Reading an antibody interface on a bacterial DUF1858 domain-containing protein

The target is a DUF1858 domain-containing protein from Bacteria: MAKITKDMTFNEVLRAYPDTIKVLRKYDMQCFGCLGAEAESIEYGAIAHGVDIGLLLGELNAVISGTNG
The binder is an antibody Fv with a heavy chain (HC) and a light chain (LC), and it begins as: VH: QVQLVQSGAEVKKPGSSVKVSCKASGGNLNIRNISWVRQAPGQGLEWMGWINTAADTINYAQKFQGRVIITADESSNTAYMELNSLKSEDTAVYYCAKKVYHDYYSGGGYHRDESIIWGQGTMVTVSS VL: DIVLTQTPLSLPVSLGDQASISCRSSQSSSDKLARELFHWYLQKPGQSPKLLIYKASNRVSGVPDRFSGSGSGTDFTLKISRVEAEDLGVYFCSQLSRDFTVTFGAGTKLELK

Backbone model:
Amino acid sequence: MAKITKDMTFNEVLRAYPDTIKVLRKYDMQCFGCLGAEAESIEYGAIAHGVDIGLLLGELNAVISGTNG
Amino acid sequence: QVQLVQSGAEVKKPGSSVKVSCKASGGNLNIRNISWVRQAPGQGLEWMGWINTAADTINYAQKFQGRVIITADESSNTAYMELNSLKSEDTAVYYCAKKVYHDYYSGGGYHRDESIIWGQGTMVTVSS
Amino acid sequence: DIVLTQTPLSLPVSLGDQASISCRSSQSSSDKLARELFHWYLQKPGQSPKLLIYKASNRVSGVPDRFSGSGSGTDFTLKISRVEAEDLGVYFCSQLSRDFTVTFGAGTKLELK
Repeated sequence: MAKITKDMTFNEVLRAYPDTIKVLRKYDMQCFGCLGAEAESIEYGAIAHGVDIGLLLGELNAVISGTNG
Repeated sequence: QVQLVQSGAEVKKPGSSVKVSCKASGGNLNIRNISWVRQAPGQGLEWMGWINTAADTINYAQKFQGRVIITADESSNTAYMELNSLKSEDTAVYYCAKKVYHDYYSGGGYHRDESIIWGQGTMVTVSS
Repeated sequence: DIVLTQTPLSLPVSLGDQASISCRSSQSSSDKLARELFHWYLQKPGQSPKLLIYKASNRVSGVPDRFSGSGSGTDFTLKISRVEAEDLGVYFCSQLSRDFTVTFGAGTKLELK
């Protein structure tokens, strides 16, 4: 079961899993979770940037699952 | 100051192509996320496509798929829209547009405004 | 591509009237996402379009508070509590689709009787 889901907000994801900022920077999404507790969902961020939601969630969850170790 | 400056008006024959440029200038304005919208005389707005160079994605409206090519050159801070196989119904004003954010602190709180900067428009006339 | 059905297409008013413009989307999504993807524009005669309200209800800086946006799901409304001459023009709704395209509604011309 993936821990990060499309309905979570960027702020929730970054607060729970700070290392996910690496993925957000790749897609120029880091400002969604910066100042002022953003209510924008991961799903909105993917759509607004033209990024496949499955790809984005896969990358975010890979960071927290330690797939490289 | 902060603006999107488009190339000048063009008159084209049916079957030819047009390439409109959109240069970002002033401040730190970039062309990483640019949309193209057109408006035929007396008609509504018609979205053509957008490019997001940060995400390495390009998306086109179904109507224009196969005829439109949107590109961006970050070194010159210029985006381009090329429309091929022109027809008389392609006569329109073509706009580039970019969403921008303005962050500021006021009244003891943090604020983020969203807005859109539009280019001045490029009239493309297609006539025999 | 999604379809946005905007009503009415022409809205004649007297200055000081209330005005209401509706937009219905063919895209079905959660109320939150639907609002996040939905926007209103105003195009005054001879000008480029301008963003008026983003994410269904947020006024762009400088937009008077007589403008309000509402709605969720598939139904969205723009209201002007007291029309002024500077409000005349064509209003467009727009929505970003889940397949990464944008659609504009056909427009509503707000004009004097």
Every structure and every binding outcome below is computed, the outcomes by scoring modelled interfaces, and none has been measured. Each chain is numbered sequentially from its own first residue.

The first variant is LC K55L + L96I + R98L. K55, in CDR-L2, lies against the target's E40 and Y44 and forms a salt bridge with E40. In CDR-L3, L96 rests on I47 and A48, and R98 rests on I47. The annotation for this set is strongly affinity-reducing, as a prediction, so the starting design remains the working design. The model no longer places the three new side chains with confidence. One likely factor is that leucine at 55 cannot pair with the acidic E40, though the three changes can't be separated.

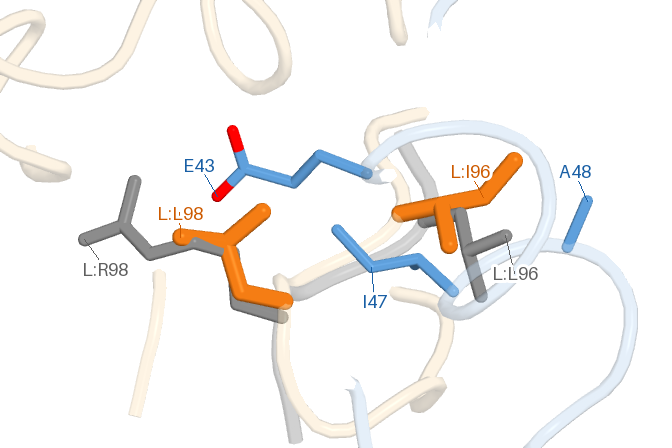
LC L96I and R98L near the target's E43, I47 and A48, with the variant laid onto the earlier design's pose; old side chains are gray, new ones orange and target residues blue. Only one of the repeated predictions is pictured each time, with dashes for its possible hydrogen bonds; the description keeps to bonds found in a majority of the models.

Next comes HC Y110W + R112L with LC K32F + E36Q. In CDR-H3, Y110 grazes L35 and G36, while R112 forms a salt bridge with E38. In CDR-L1, K32 hydrogen-bonds to the backbone of A39, and E36 hydrogen-bonds to S41, both side chain and backbone, while resting on Y44. Set against the working design, this substitution set is predicted to underperform it, and it is not kept. W110 now lies on L35 and L112 on C31, F32 only brushes A39, and Q36 keeps Y44 but not S41. The new greasy contacts probably don't repay the lost salt bridge and hydrogen bonds.

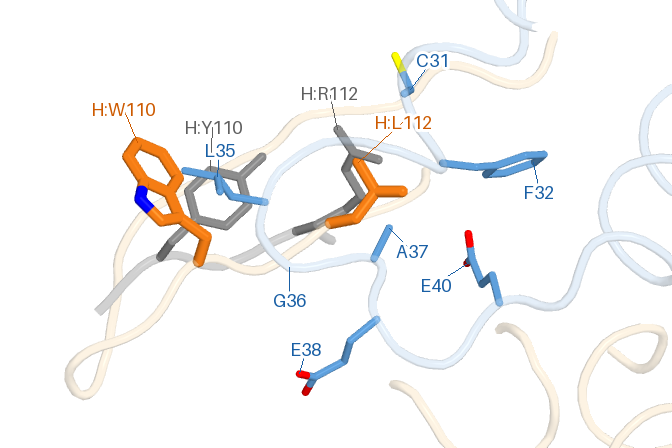
HC R112L and Y110W, with the target's C31, F32, L35, G36, A37, E38 and E40.

The third variant is HC A54L with LC L96Y + F100T. A54, in CDR-H2, sits against D28. In CDR-L3, L96 covers I47 and A48, and F100 covers I47, G50 and V51. This variant binds the target worse, probably, so the working design stands. L54 reaches Y27 as well as D28, but Y96 keeps only I47 and T100 loses V51. Elsewhere, HC T57 gains a hydrogen bond to the backbone of G50, while LC L33 loses I47. Thinner hydrophobic cover on the light-chain side is a plausible reason.

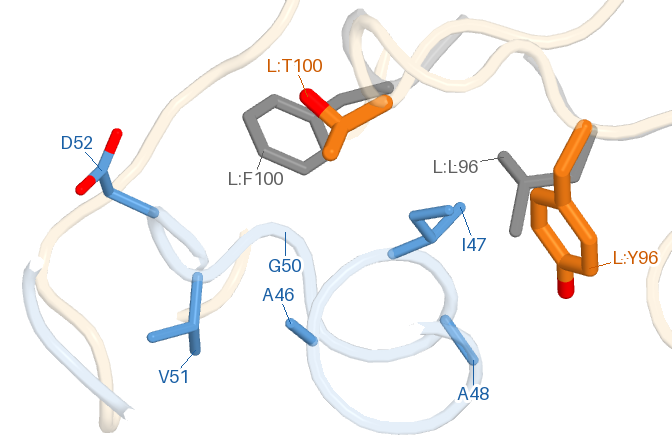
LC F100T and L96Y, with the target's A46, I47, A48, G50, V51 and D52.

HC T57N + Y110Q with LC S30Q + R98S follows. T57, in CDR-H2, lies against G50; Y110 grazes L35 and G36; S30, in CDR-L1, has no steady contact; R98 rests on I47. The mutant should bind the target just as the working design does, by prediction, and the working design is kept. N57 hydrogen-bonds to the backbone of G50, Q110 brushes C31, C34 and L35, and S98 still meets I47. In CDR-H1, N30 gains a hydrogen bond to D28 and N33 one to the backbone of H49, and A55 now touches V51. Against that, LC K32 loses its hydrogen bond to A39 and L33 loses I47. Gains and losses may simply offset.

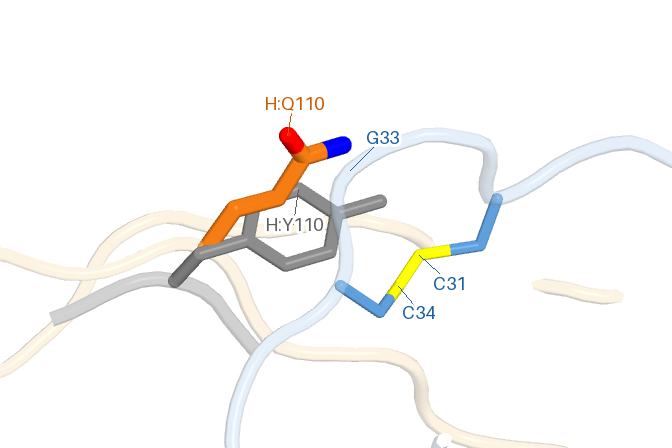
HC Y110Q, with the target's C31, G33 and C34; the old binder is laid onto the new pose.

A single change comes next: LC L33H. In CDR-L1, L33 nestles among E43, Y44 and I47. It seems, from the prediction, that this variant binds the target less strongly than the working design, which is therefore retained. H33 touches only Y44, and neighboring K32 loses its hydrogen bond to the backbone of A39. A more polar side chain probably suits this partly hydrophobic patch less well than leucine.

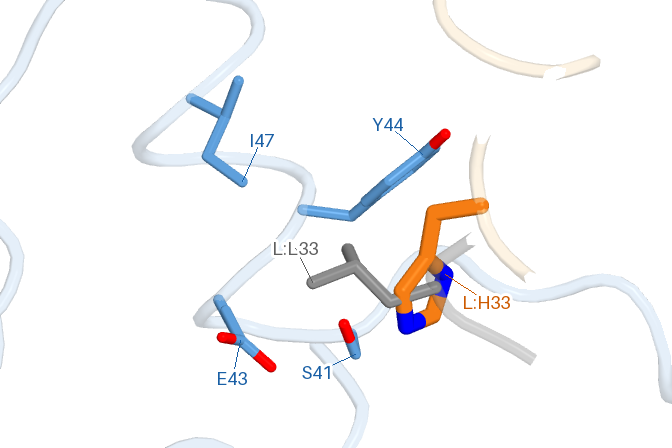
LC L33H, with the target's S41, E43, Y44 and I47.

HC Y110P tests the CDR-H3 position that grazes L35 and G36. Its annotation is affinity-neutral, again a prediction, and the working design doesn't change. P110 rests on L35. Since the tyrosine makes only slight contact here, there may be little to lose by replacing it.

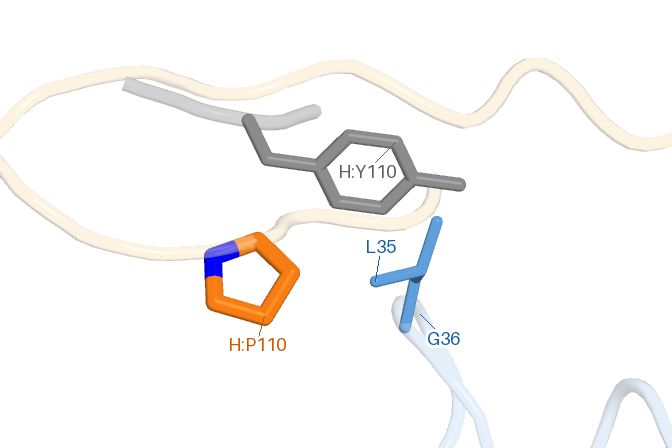
HC Y110P, with the target's L35 and G36.

LC F100I swaps an aromatic side chain for a smaller aliphatic one in CDR-L3, where F100 lies over I47, G50 and V51. Measured against the working design, the substitution is predicted to outperform it, and F100I is carried forward. I100 keeps G50 and V51 but gives up I47, and L33 loses I47 too. On the heavy chain, N33 and T57 gain hydrogen bonds to the backbones of H49 and G50, A55 reaches V51, and E114 no longer sits near the like-charged E40. Isoleucine stays hydrophobic with less bulk, which may let the heavy chain settle better.

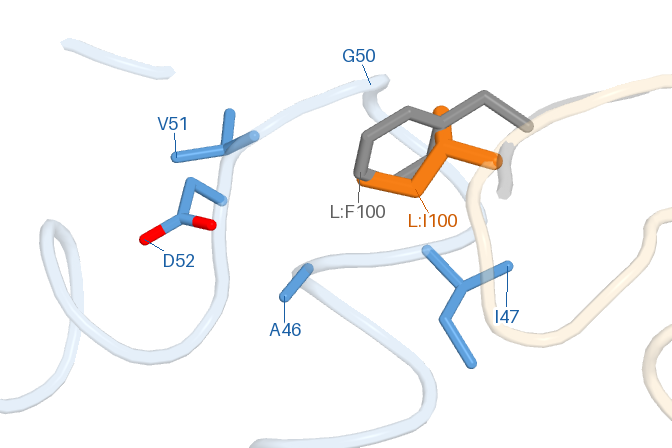
LC F100I, with the target's A46, I47, G50, V51 and D52.

LC R98K is tried on this new working design. R98 now forms a salt bridge with E43 and rests on I47, but it also sits near the like-charged K6. The variant binds the target about equally, probably, and is not carried forward. K98 keeps I47, while the salt bridge and the closeness to K6 both disappear from the model. Losing one attraction and one repulsion could roughly balance.

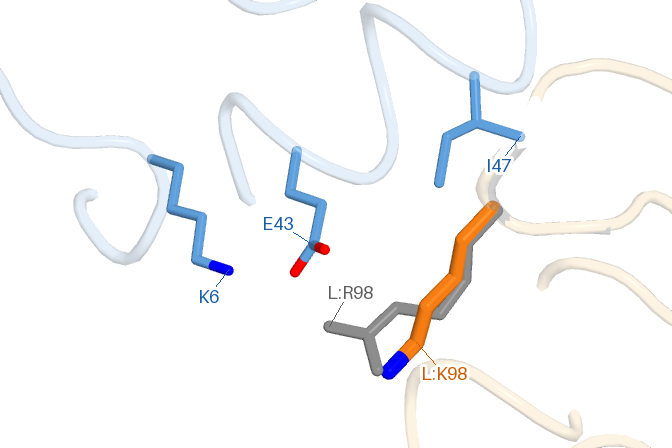
LC R98K, with the target's K6, E43 and I47.

Then comes HC D103S with LC E36D + L37R + L96I. D103, in CDR-H3, brushes C31. In CDR-L1, E36 rests on Y44 but sits near the like-charged E40, and L37 lies on Y44 and I47. L96 also covers I47. The mutant should bind the target far less avidly than the working design, according to the prediction, so nothing is adopted. None of the four new side chains gets a reliable placement. Putting a charged arginine where L37 made hydrophobic contact is a likely contributor, though not an isolated one.

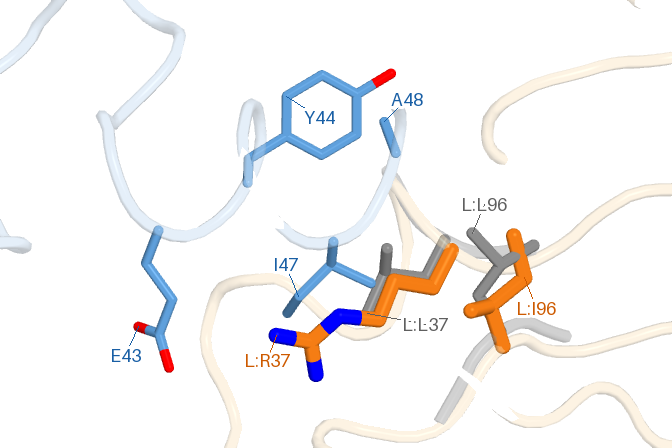
LC L37R and L96I, with the target's E43, Y44, I47 and A48; the variant is laid onto the earlier design's pose.

HC V100I changes a CDR-H3 residue that has no steady contact with the target. It seems that this variant binds about as strongly as the working design, in the model's estimate, and the working design stays. I100 on the heavy chain has no steady contact either, so a small change between two aliphatic side chains has little to act on.

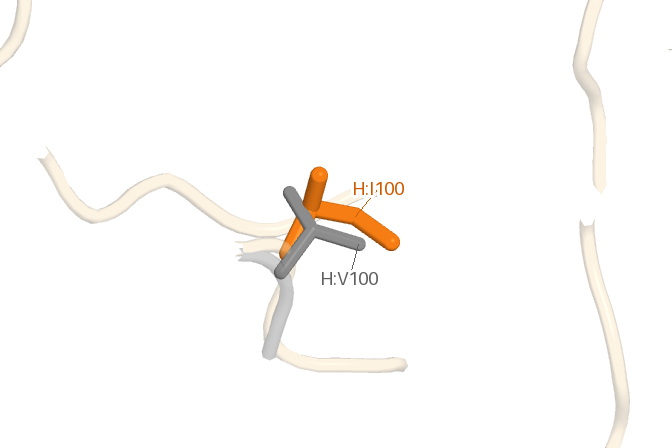
HC V100I, with no target residue close enough to be drawn.

HC T57S removes only a methyl group in CDR-H2, where T57 hydrogen-bonds to the backbone of G50. The annotation is affinity-reducing, as predicted, and T57 is retained. S57 keeps that hydrogen bond and lies against G50, so its own contacts don't explain the drop. The losses appear elsewhere: HC N33 drops its hydrogen bond to the backbone of H49, LC I100 loses V51, and HC E114 returns to the neighborhood of E40.

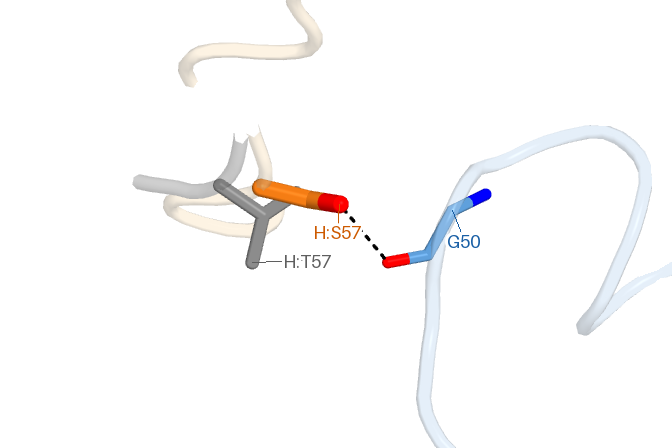
HC T57S, with the target's G50; the old binder is laid onto the new pose.

The next variant combines HC D56G + D103Y with LC E36Q. D56, in CDR-H2, has no steady contact, D103 brushes C31, and E36 rests on Y44 with the like-charged E40 close by. This substitution set is predicted to outperform the working design, and all three changes are carried forward. Y103 brushes Q30 and C34, Q36 keeps Y44, and HC R112 gains a salt bridge with E40. Removing negative charge from the binder probably suits this acidic part of the target, but the gain can't be assigned to one change.

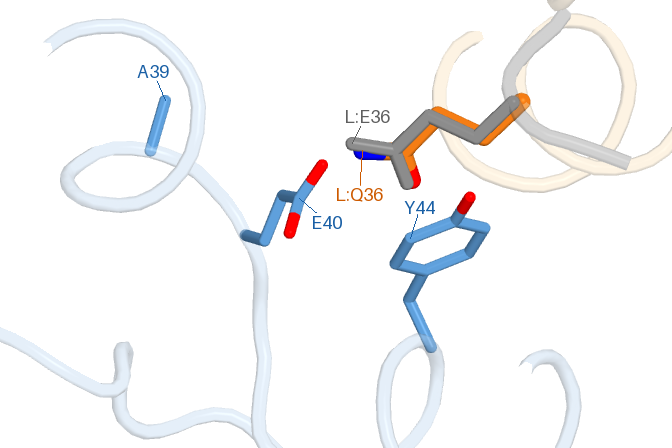
LC E36Q, with the target's A39, E40 and Y44.

Now HC W50F + A55P + G109W is combined with LC L37V. In CDR-H2, W50 spans A48, H49 and G50, and A55 touches Y27 and V51. G109, in CDR-H3, grazes L35, and LC L37 lies on Y44 and I47. This variant binds the target far worse, probably, and is set aside. F50 keeps only H49 and V37 only Y44, while P55 holds both its partners and W109 lies on L35. HC T57 now lies against G50, K99 hydrogen-bonds to Y44, and R112 forms a backbone-to-backbone hydrogen bond with L35, but N33 loses its bond to H49. Smaller side chains at 50 and 37 probably cover too little.

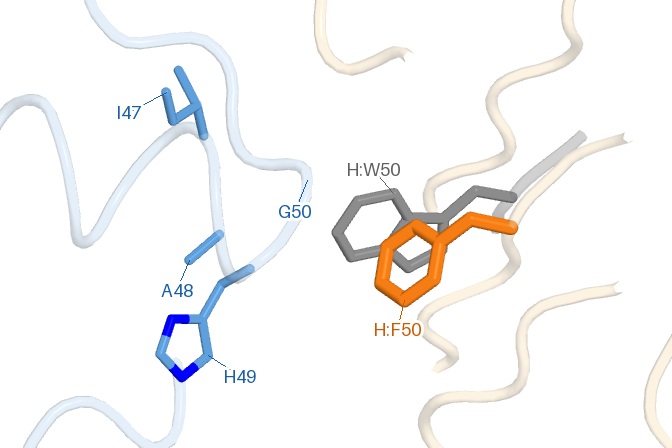
HC W50F, with the target's I47, A48, H49 and G50.

HC A55L isolates the position where A55 touches Y27 and V51. The mutant should bind the target far less avidly than the working design, by prediction, and alanine stays. L55 touches Y27 and H49 but not V51, N33 loses its hydrogen bond to the backbone of H49, and E114 again sits near E40. The likeliest reading is that there is no room for the bulkier side chain.

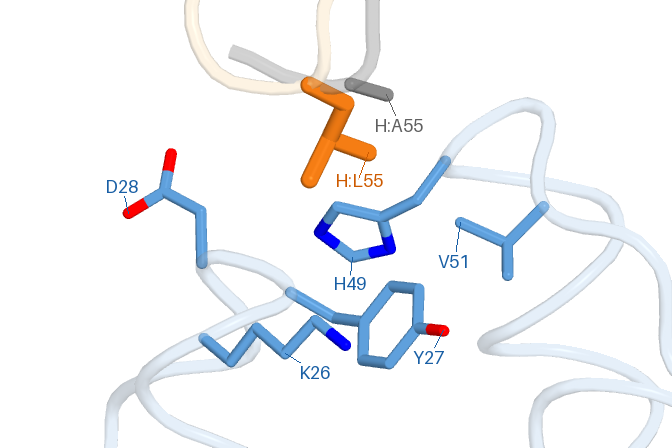
HC A55L, with the target's K26, Y27, D28, H49 and V51; the old binder is laid onto the new pose.

HC V100I returns, now on the updated working design, where V100 still lacks steady contact. It seems, on the prediction, that the variant binds about as strongly as the working design, which is unchanged. The isoleucine makes no steady contact, and the one listed shift is E114 coming near E40. As before, the position looks too remote to matter much.

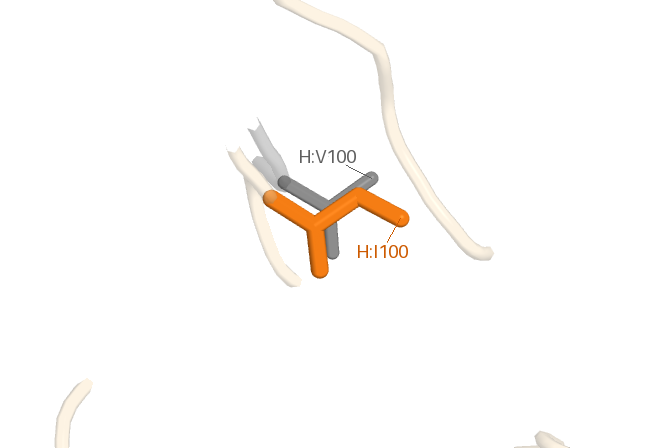
HC V100I on the updated design, with no target residue close enough to be drawn.

HC R32H + N52Y with LC K55I touches three loops. R32, in CDR-H1, brushes D28; N52, in CDR-H2, hydrogen-bonds to the backbone of H49; K55 forms a salt bridge with E40 and rests on Y44. The annotation is strongly affinity-reducing, as a prediction, and the working design is kept. The model cannot settle the new side chains. Isoleucine at 55 certainly cannot supply the lysine's charge, which may be part of the cause.

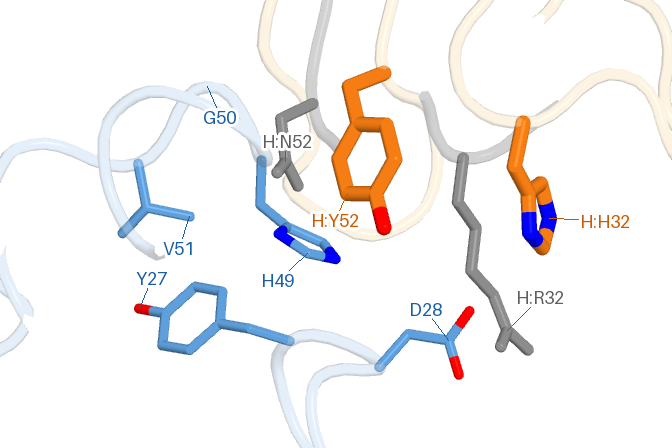
HC N52Y and R32H, with the target's Y27, D28, H49, G50 and V51.

HC R32E + N52F + Y110R with LC L33V revisits some of these positions. R32 brushes D28 and N52 holds the backbone of H49. Y110 now rests on C34 and shares a backbone-to-backbone hydrogen bond with L35, and L33 lies on E43 and Y44. Against the working design, this set is predicted to underperform by a wide margin, so it goes no further. Again the replacements have no dependable position. Glutamate at 32 would bring negative charge toward D28, and phenylalanine at 52 has no polar group to replace asparagine's hydrogen bond; either could contribute.

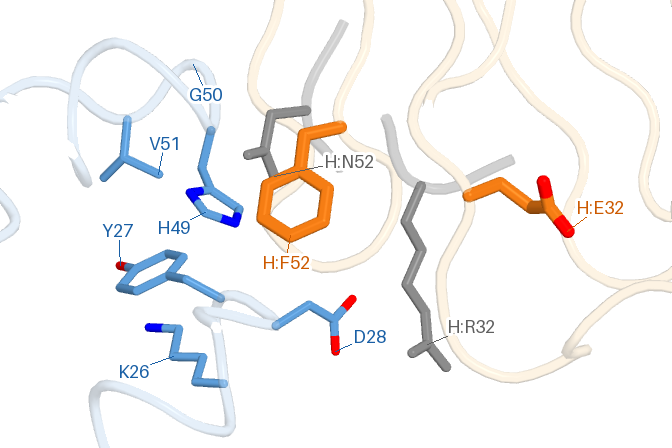
HC N52F and R32E, with the target's K26, Y27, D28, H49, G50 and V51; the variant is laid onto the earlier design's pose.

HC D113T + I116D is combined with LC Q36N + T101L. D113 and I116, in CDR-H3, and T101, in CDR-L3, have no steady contact, while Q36 rests on Y44. This variant binds the target better, probably, and its four changes are carried forward. N36 keeps Y44, and the other three new residues still make no steady contact. The visible gains come from unchanged residues: HC Y101 and R112 reach F32, and LC K55 forms a salt bridge with E38. The contacts don't show which change is responsible.

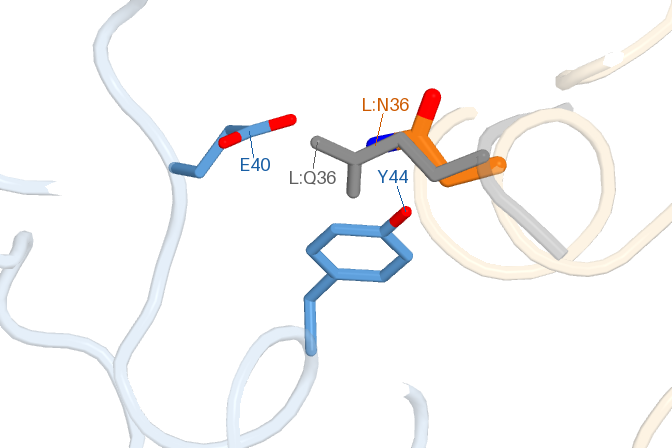
LC Q36N, with the target's E40 and Y44.

That variant is the overall best, predicted to bind far better than the starting design, with a moderately confident modelled interface: VH: QVQLVQSGAEVKKPGSSVKVSCKASGGNLNIRNISWVRQAPGQGLEWMGWINTAAGTINYAQKFQGRVIITADESSNTAYMELNSLKSEDTAVYYCAKKVYHYYYSGGGYHRTESDIWGQGTMVTVSS VL: DIVLTQTPLSLPVSLGDQASISCRSSQSSSDKLARNLFHWYLQKPGQSPKLLIYKASNRVSGVPDRFSGSGSGTDFTLKISRVEAEDLGVYFCSQLSRDILVTFGAGTKLELK

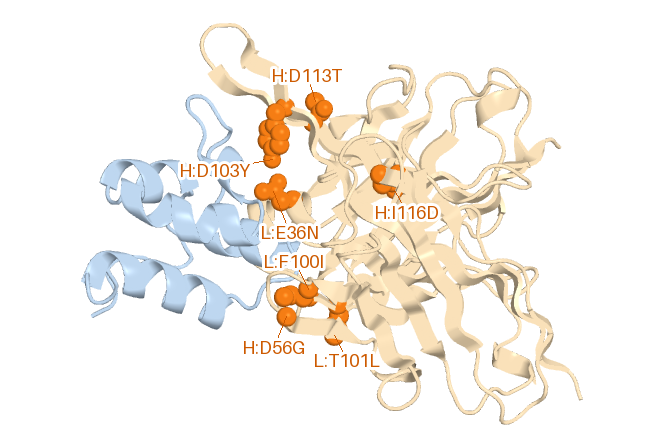
The whole final complex, with the target pale blue, the binder pale orange and the side chains that differ from the start shown as orange spheres.

What does this target want from a binder? The predictions favor positive charge facing its acidic residues. LC K55 meets E38 and E40, HC R112 meets E40, and HC R32 meets D28. Uncharged replacements at K55 and R112 appear only in weaker variants, as do both replacements of R32, though always alongside other changes. Extra negative charge near these acids is best avoided. At LC 36, neutral Q and N both occur in improved variants, but Q also occurs in a weaker one, so the support is qualified.

The predictions also favor hydrophobic side chains along Y44, I47, G50 and V51. LC L33 is better than histidine there, and LC I100 better than phenylalanine, both in single-change tests. Keeping leucine at LC 37 and 96 is sensible, but less certain, because their replacements were always tested in combination.

On the heavy chain, the broad W50 and the hydrogen-bonding N52 appear worth keeping, again with that caution. A55 should stay small: leucine alone is strongly disfavored. T57 is preferred over serine, although asparagine is tolerated within a neutral set. LC R98 accepts lysine without a predicted loss, HC Y110 accepts proline, and HC V100 accepts isoleucine, so these positions offer more freedom than the charged and hydrophobic core.